The target is the cyanobacterial photosystem II reaction center protein Psb28: MTARIQLAIGIDEEASDVKITRSKDGDTSVAVFFFESPNCMTGPNAATNEILGMYMIDEEGEIITRNVNAKFINGKSAGIEAIHKINGQYEWERFLRFMNRYAEANGMSLNKA

The starting binder is a nanobody of 126 residues: DVQLVESGGGLVQAGGSLRLSCAASGFDFDDAFMYWGRQAPGKGREWVSGIDWDADLKAYASSVKGRFTISRDNAKNTLYLQMNNLKPEDTALYYCVKDEAFIIFGKSGFSDDAYWGQGTQVTVSS

Here is the predicted structure of the unmutated complex.
């Protein structure tokens, strides 16, 4: 199963950016995903699609965040920002496995030393 | 003042190796995400590799995966890039980059707030 991200159920999305900040003690991390022109907002059902969160889906299951916000510039939609908080080593390692699977299709890789 | 000074570039035959260094000052190196970027002649800047402050997480562009190794020595405020099995397409001006977030993936590869060094030239002959 290919790793994928959905904002609306059944509609695959391509993140424009994924940025991570980590606390110095390593106990918490925050991943911020940005979707400049999400598919769920540009298709024929754009007005009826409901964005309930961000679903990160791979062969191990789903990682879900409900912290999803529209971004606006000059009153016009500029995209969707999703914020995923990662607490502890177990969640971090699970998130990295997902991100490595997802990022490889975009020409990048992650390595944990 | 943030200062990033790259060294270790040069002319090398295809298949050869080089080790780049970046001496950093003017900020708390132990708190910084650090990166290598490059710019080939006539092309835009390309993200190459990144490393978090304690070297626990390293990331590489697919074009260099398995050939390049990023590392850091926080006691010496120095960032490194070991480049093995160099190819002519690796010819570029290589930049040391400081950024505030660890960027896993993105079209630009770096934030608007990134600091760039002057670069060190790597030329790989066939």
């Amino acid at each position: 199963m290919t790793a994928r991200i959905q904002l609306a159920i059944g509609i695959d999305e391509e993140a424009s950016d994924v940025k991570i900040t980590r606390s110095k003690d390593g106990d918490t991390s925050v991943a911020v995903f940005f979707f400049e022109s999400p598919n769920c907002m540009t298709g024929p059902n754009a007005a009826t699609n409901e964005i309930l969160g961000m679903y990160m889906i791979d062969e191990e299951g789903e990682i879900i965040t409900r912290n999803v916000n529209a971004k606006f510039i000059n009153g016009k939609s500029a995209g969707i920002e999703a914020i995923h908080k990662i607490n502890g080593q177990y969640e971090w390692e699970r998130f990295l496995r997902f991100m490595n699977r997802y990022a490889e299709a975009n020409g990048m890789s992650l390595n944990k030393a | 003042d943030v200062q990033l000074v790259e060294s270790g570039g040069g002319l090398v035959q295809a298949g050869g190796s080089l080790r780049l260094s970046c001496a950093a000052s003017g900020f708390d190196f132990d708190d910084a995400f650090m990166y290598w970027g490059r710019q080939a002649p006539g092309k835009g800047r390309e993200w190459v590799s990144g490393i978090d402050w304690d070297a626990d997480l390293k990331a590489y562009a697919s074009s260099v995966k398995g050939r390049f190794t990023i590392s850091r020595d926080n006691a010496k405020n120095t960032l490194y890039l070991q480049m093995n099995n160099l190819k002519p397409e690796d010819t570029a001006l290589y930049y040391c980059v400081k950024d505030e977030a660890f960027i896993i993936f993105g079209k630009s590869g770096f934030s608007d707030d990134a600091y760039w060094g002057q670069g060190t030239q790597v030329t790989v002959s066939s």

The site combines target strands, around Val18 to Arg22 and Ser109 to Asn111, with helices bearing Trp92, Leu96 and Tyr102. The binder's CDR3 loop makes backbone hydrogen bonds to the first strand, CDR2 and the adjoining framework pair with the second, and CDR1 reaches target Lys24. Numbering is sequential along each chain, rather than by an antibody scheme.

All structures and binding effects here are computed, not measured. Each trial starts from the baseline, the best design so far.

## Trial 1: D31S/L57R

Binder Asp31 forms a salt bridge with target Lys24, and binder Leu57 rests on target Trp92, Leu96 and Leu110. Can you tell whether D31S/L57R improves or worsens predicted binding?

It worsens it, and the variant cannot be placed reliably on the target. Losing a charge pair or putting arginine into a hydrophobic patch could each be responsible.

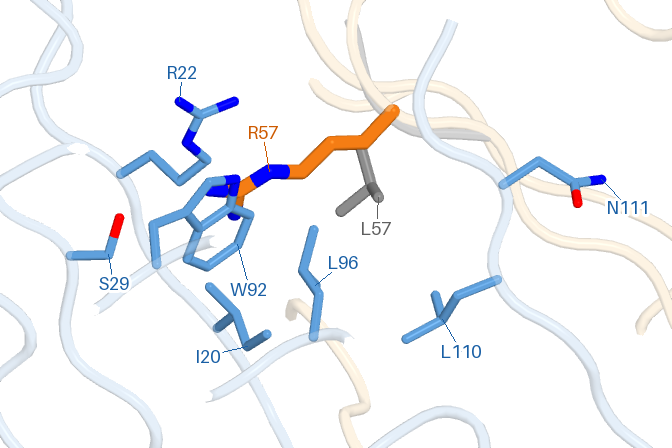
L57R overlaid on the earlier pose near target Trp92, Leu96 and Leu110, with the old side chain gray, the new one orange and target residues blue. Dashes in these pictures mark polar contacts in a single prediction; the text goes by what most predictions agree on, which may be fewer bonds.

## Trial 2: D56S/G106F

Binder Asp56 makes a salt bridge to target Arg22 and a backbone bond to target Ala113. Binder Gly106 only grazes target Ser16, Asp17 and Met108. Does D56S/G106F represent an improvement in predicted binding?

Yes, and both replacements enter the baseline. Ser56 keeps the backbone bond and hydrogen-bonds to target Arg22. Phe106 lies against target Ala15, Ser16, Val18, Tyr102, Asn106 and Met108, bonding to the Ser16 backbone, while binder Phe105 leaves target Val18. The new ring may fill this patch better, though its effect is not isolated.

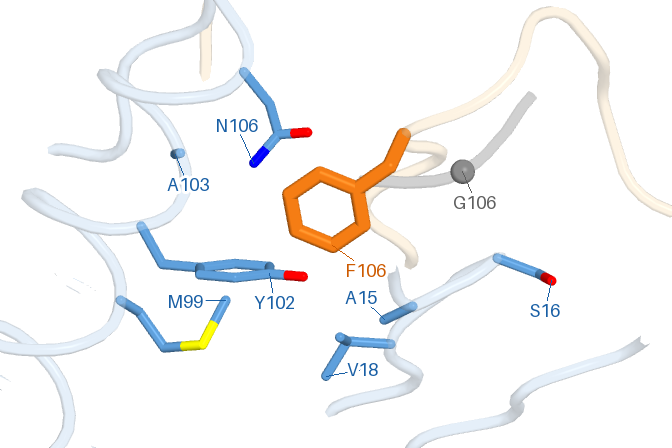
G106F among target Ala15, Ser16, Val18, Tyr102 and Asn106.

## Trial 3: F33Y

Binder Phe33, in CDR1, makes no lasting contact with the target. Would you expect F33Y to favor or disfavor binding?

It strongly favors predicted binding and is carried forward. Tyr33 merely brushes target Ile20, Thr21 and Arg22. Its hydroxyl may find a polar partner along this strand, but such light contacts do not explain so large a gain.

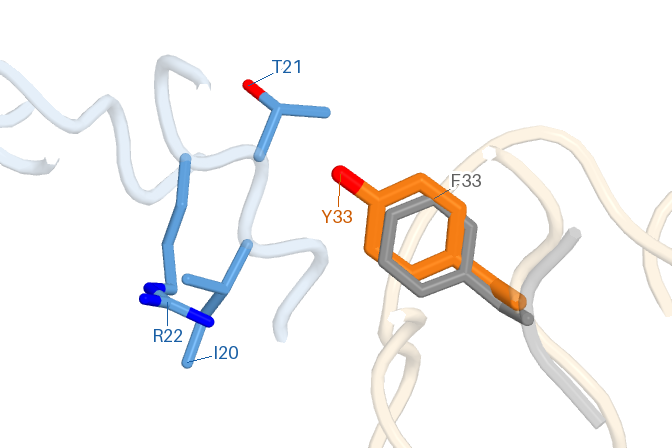
F33Y beside target Ile20, Thr21 and Arg22.

## Trial 4: I103L

Binder Ile103, in CDR3, leans on target Lys19. Does I103L reduce predicted binding?

Yes, sharply. Leu103 still meets that lysine, while elsewhere binder Asp54 loses its salt bridge to target Arg22 and binder Lys65 leaves target Met108. Isoleucine branches close to the backbone and suits extended strands, so it may hold this loop in a better shape.

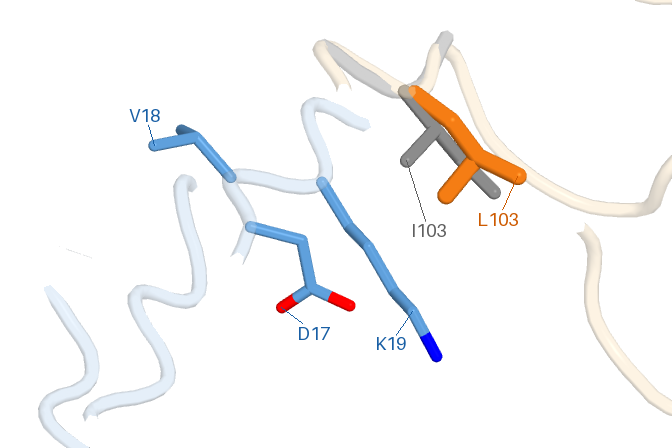
I103L with target Asp17, Val18 and Lys19.

## Trial 5: Y33I/F102S

Binder Tyr33 skims target Ile20 to Arg22. Binder Phe102 bonds to the backbone of target Ile20 and sits against target Ile20 and Leu110. Could Y33I/F102S weaken the modelled interaction?

Yes, it is predicted to weaken it greatly, and no dependable pose emerges. Serine probably cannot cover the hydrophobic pair as phenylalanine does, but the loss of Tyr33 could matter as much.

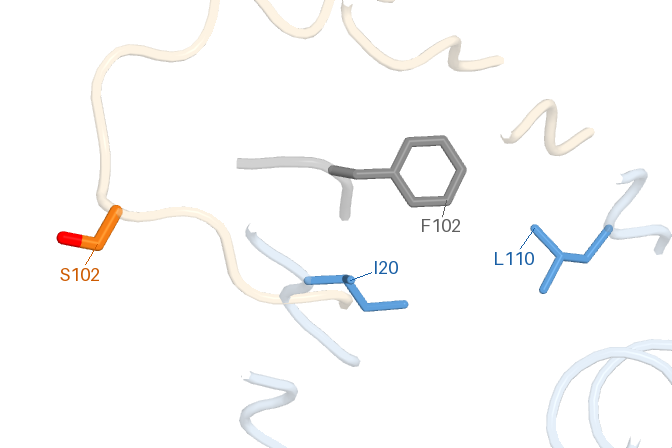
F102S overlaid on the earlier pose, with target Ile20 and Leu110.

## Trial 6: D54Q/F106N

Binder Asp54, in CDR2, pairs its charge with target Arg22, and binder Phe106 fills the patch around target Val18 and Tyr102. Does D54Q/F106N improve or worsen computed binding?

It worsens it considerably. Gln54 has no stable partner, and binder Asn106 only grazes target Ser16 and Asp17. Binder Phe105 returns to target Val18, which apparently cannot make up for removing both a salt bridge and a well-packed ring.

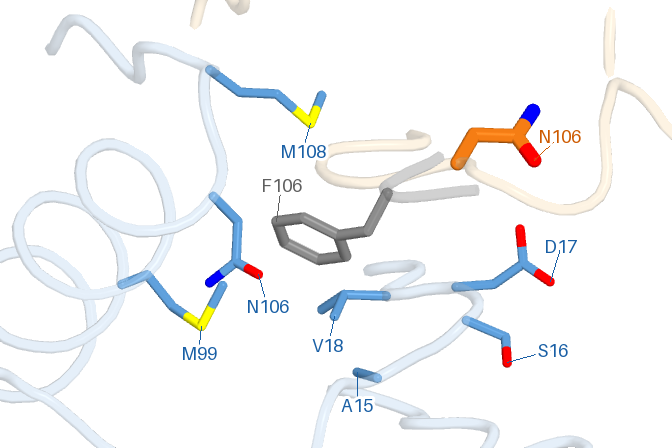
F106N near target Ser16, Asp17, Val18 and Met108.

## Trial 7: F102W

Binder Phe102 spans target Ile20 and Leu110, which lie on different strands. Is F102W an improvement in predicted binding?

No, it is a large regression. Trp102 keeps the same partners and backbone bond, although binder Lys65 loses its hydrogen bond to target Met108. The contacts explain little here; the larger ring may simply fit less well.

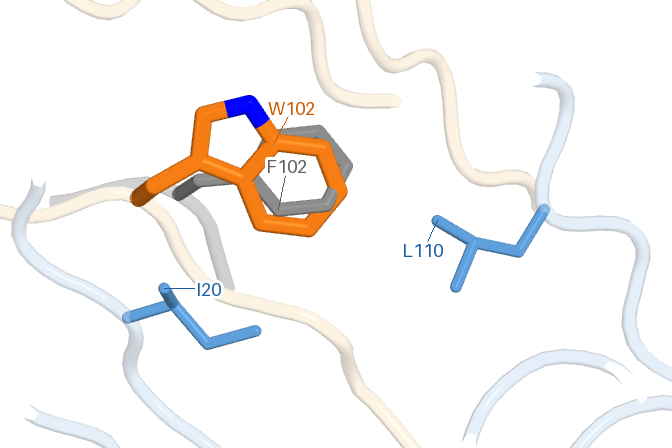
F102W against target Ile20 and Leu110.

## Trial 8: Y33I

Binder Tyr33 lies lightly along target Ile20, Thr21 and Arg22. Should Y33I on its own favor or disfavor modelled binding?

It strongly disfavors it. Ile33 makes no consistent contact, and new interactions elsewhere, including a salt bridge from binder Lys107 to target Glu14, do not compensate. Since phenylalanine also trails tyrosine, both reach and a hydroxyl seem useful here.

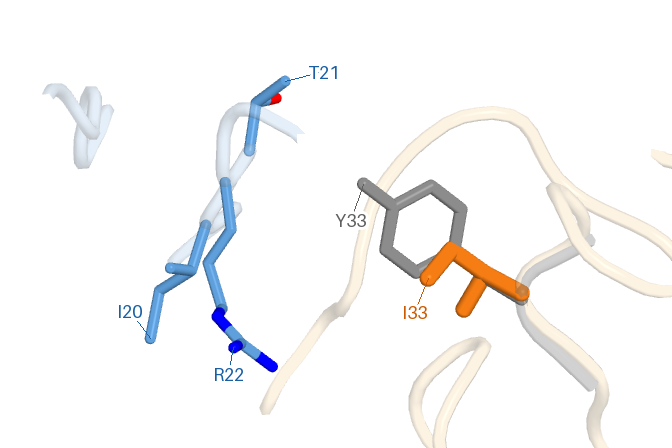
Y33I beside target Ile20, Thr21 and Arg22.

## Trial 9: D54Q/L57F

Binder Asp54 forms a salt bridge with target Arg22, while binder Leu57 touches Trp92 and Leu96 on a target helix. Does D54Q/L57F reduce predicted binding?

Yes, by a wide margin, and the binder's placement becomes uncertain. Phenylalanine may crowd the helix, or the missing charge may matter. The two effects cannot be separated.

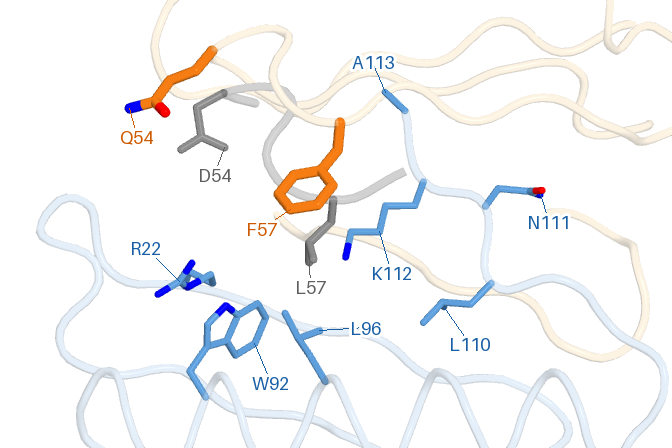
D54Q/L57F with target Arg22, Trp92, Leu96 and Leu110.

## Trial 10: I103L/F106S

Binder Ile103 rests on target Lys19, and binder Phe106 occupies the patch around target Val18 and Tyr102. Could I103L/F106S weaken the modelled interaction?

Yes, it is expected to weaken it. The pose shifts: Leu103 stays on target Lys19, Ser106 hydrogen-bonds to target Asp17, and binder Phe105 engages target Val18 and Met108. This rearrangement may be why the setback is smaller than with I103L alone. Effects of replacements need not add up.

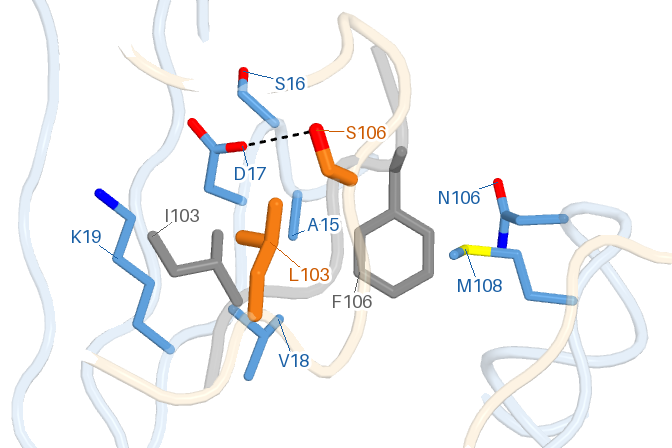
I103L/F106S along target Ala15 to Lys19.

## Trial 11: F105S/F106L

Binder Phe105 lies against target Asp17, next to binder Phe106 in its largely hydrophobic patch. Can you tell whether F105S/F106L improves or worsens predicted binding?

It worsens it greatly. Ser105 hardly reaches the target. Leu106 keeps target Ala15, Met108 and the Ser16 backbone bond, but misses target Val18, Tyr102 and Asn106. A smaller hydrophobic group appears to underfill the patch, though losing Phe105 may contribute.

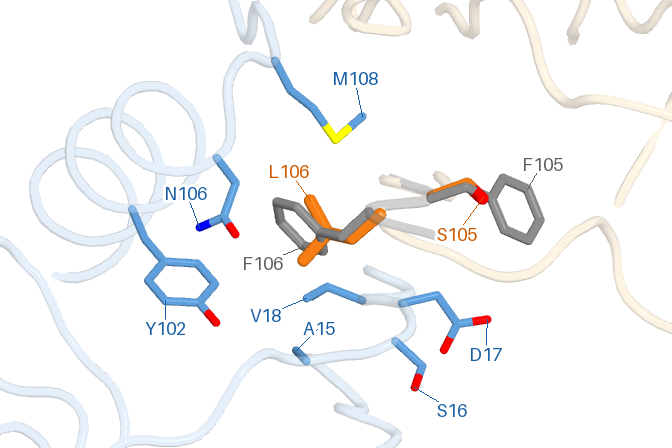
F105S/F106L near target Ala15, Asp17, Val18, Tyr102 and Met108.

## Trial 12: Y33R

Binder Tyr33 sits just within reach of target Ile20, Thr21 and Arg22. Does Y33R represent an improvement in computed binding?

No, it is a severe regression, with no trustworthy pose. Arginine offers length and hydrogen bonding, but its flexibility and a positive charge near target Arg22 probably make it a poor substitute.

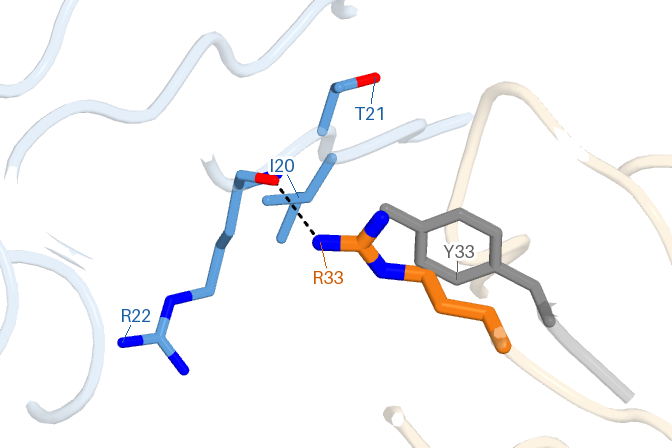
Y33R beside target Ile20, Thr21 and Arg22.

## Trial 13: F102W/F105N

Binder Phe102 covers target Ile20 and Leu110, and binder Phe105 meets target Asp17. Would you expect F102W/F105N to favor or disfavor binding?

It heavily disfavors predicted binding. Trp102 holds target Ile20 but loses Leu110, while Asn105 makes only glancing contacts. Tryptophan alone is already costly, so this says little about asparagine.

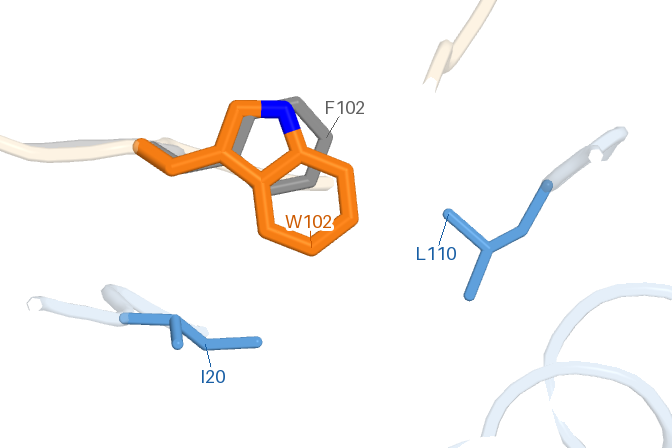
F102W with target Ile20 and Leu110.

## Trial 14: D52F

Binder Asp52, in CDR2, forms a salt bridge with target Arg22. Does D52F reduce predicted binding?

No, it increases it greatly and joins the baseline. Phe52 nestles against target Ile20, Arg22 and Trp92. Binder Asp54 and Ser56 also lose their polar links to that arginine, while binder Tyr33 settles on target Thr21 and binder Leu57 on target Leu110. Covering nonpolar surface probably repays more than the charge pairs, which must compete with water.

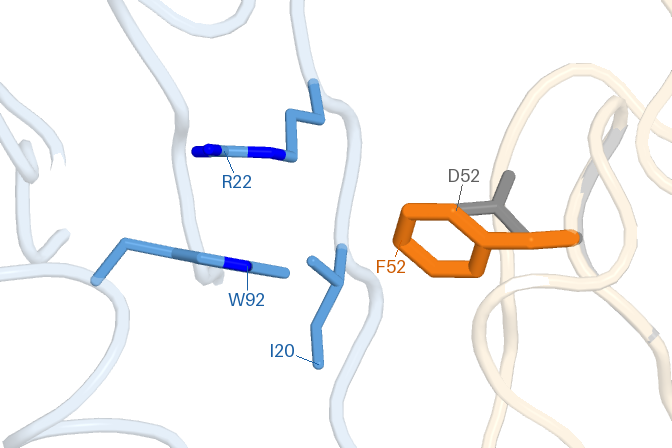
D52F among target Ile20, Arg22 and Trp92.

## Trial 15: K58M/F110E

Binder Lys58 shares a backbone hydrogen bond with target Asn111, whereas binder Phe110, in CDR3, has no persistent target contact. Could K58M/F110E weaken the modelled interaction?

That is unlikely; it is predicted to strengthen it, and both replacements are kept. Met58 retains the bond and adds packing against target Asn111 and Ala113, while Glu110 stays uninvolved. Binder Ala101 also meets target Lys19. Methionine's packing is a plausible reason, but neither replacement is tested alone.

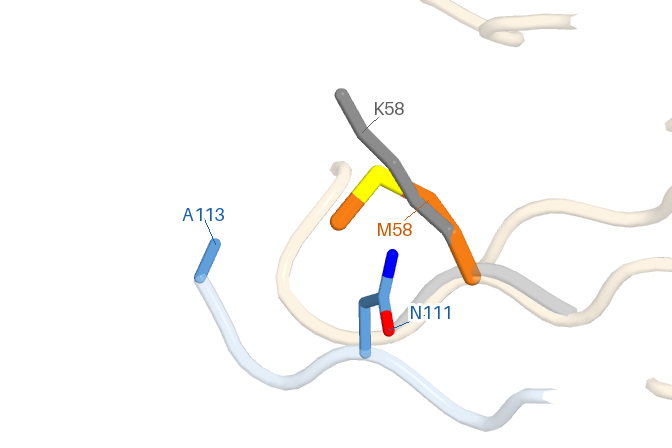
K58M beside target Asn111 and Ala113.

## Trial 16: D30L/F102Y

Binder Asp30, in CDR1, brushes target Lys24, and binder Phe102 rests on target Ile20 and Leu110. Does D30L/F102Y improve or worsen predicted binding?

It worsens it markedly. Leu30 finds no regular partner, and binder Tyr102 keeps target Ile20 but loses Leu110. A hydroxyl may be unwelcome in this nonpolar spot, although D30L could share the cost.

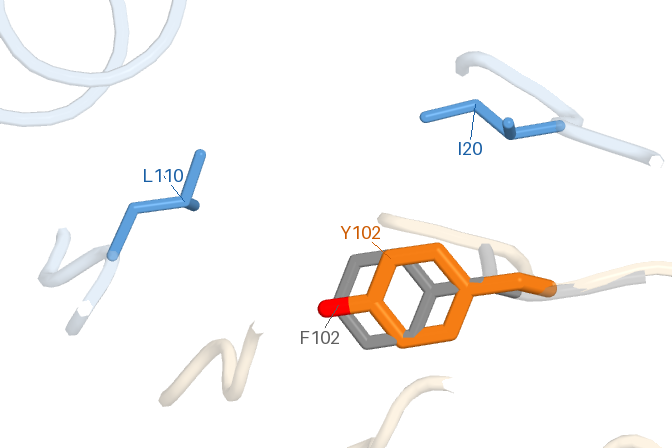
F102Y against target Ile20 and Leu110.

## Trial 17: W53P

Binder Trp53, in CDR2, leans against target Lys24. Is W53P an improvement in predicted binding?

No; it comes out about the same, and the baseline keeps tryptophan. Pro53 has no sustained target contact, which suggests that the ring's contact with this flexible lysine adds little.

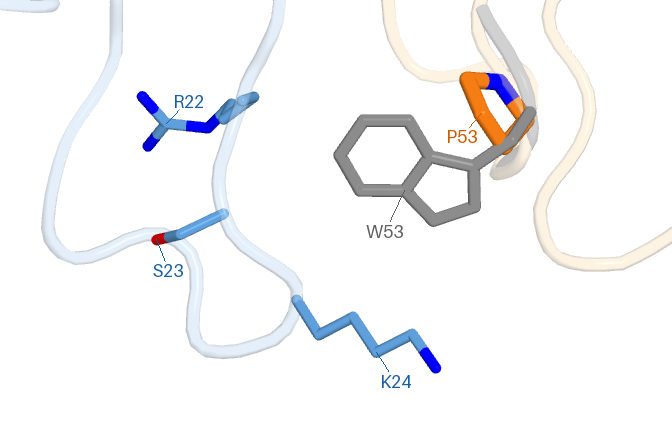
W53P near target Arg22, Ser23 and Lys24.

## Trial 18: A101P/F105I

In CDR3, binder Ala101 touches target Lys19 and binder Phe105 touches target Asp17. Should A101P/F105I favor or disfavor computed binding?

It strongly disfavors it. Pro101 only skims target Ile20 and Thr21, and Ile105 just reaches target Ile20 and Met108. Binder Tyr33, Phe52 and Trp53 also lose packing, so either replacement may reshape CDR3 enough to unsettle the other loops.

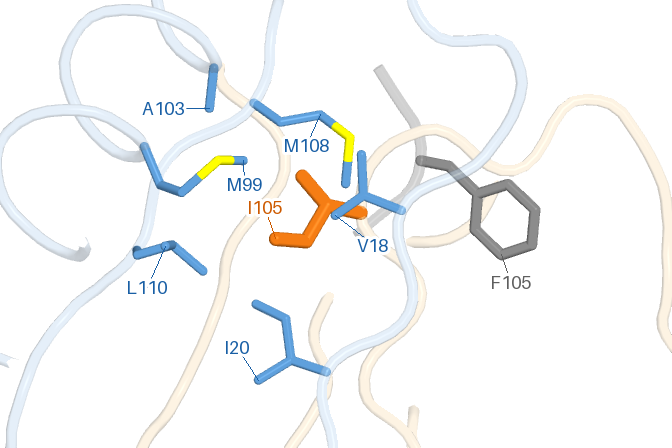
F105I, with the old binder overlaid on the new pose, near target Val18, Ile20 and Met108.

## The resulting design

The best design comes from trial 15, carries F33Y/D52F/D56S/K58M/G106F/F110E, and is predicted to bind far better than the start: DVQLVESGGGLVQAGGSLRLSCAASGFDFDDAYMYWGRQAPGKGREWVSGIFWDASLMAYASSVKGRFTISRDNAKNTLYLQMNNLKPEDTALYYCVKDEAFIIFFKSGESDDAYWGQGTQVTVSS

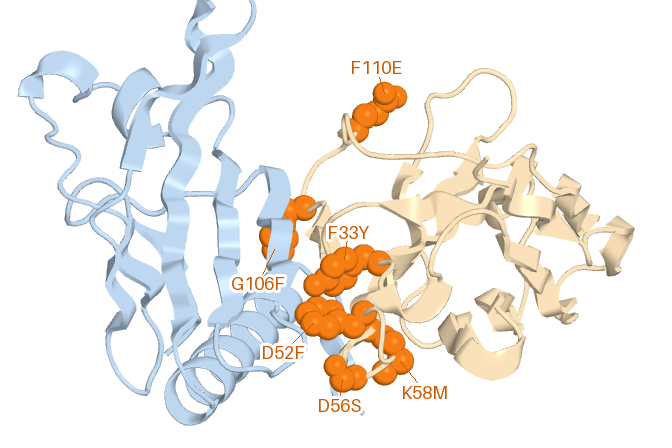
The whole final complex, with the target pale blue, the binder pale orange and side chains that differ from the start as orange spheres.

The predictions favor a binder that pairs its backbone with both target strands. Binder residues 102, 104, 106 and 107 bond to target Ile20, Val18 and Ser16, while binder residues 56, 58 and 60 bond to target Ala113, Asn111 and Ser109.

Around that frame, the clearest preferences in the binder are Phe52 against target Ile20, Arg22 and Trp92, and Tyr33, which in the final model hydrogen-bonds to the target's Arg22 backbone. Binder Phe102 and Ile103 each outperform a close chemical relative, so shape seems to matter as well as hydrophobicity. Paired replacements also support, less directly, phenylalanine at binder position 106, leucine at 57 and methionine at 58.

The predictions argue against isoleucine or arginine at binder position 33, a larger or more polar residue at 102, leucine at 103 and a smaller side chain at 106. They favor closely fitted aromatic packing beside the paired strands, even at the price of salt bridges to target Arg22.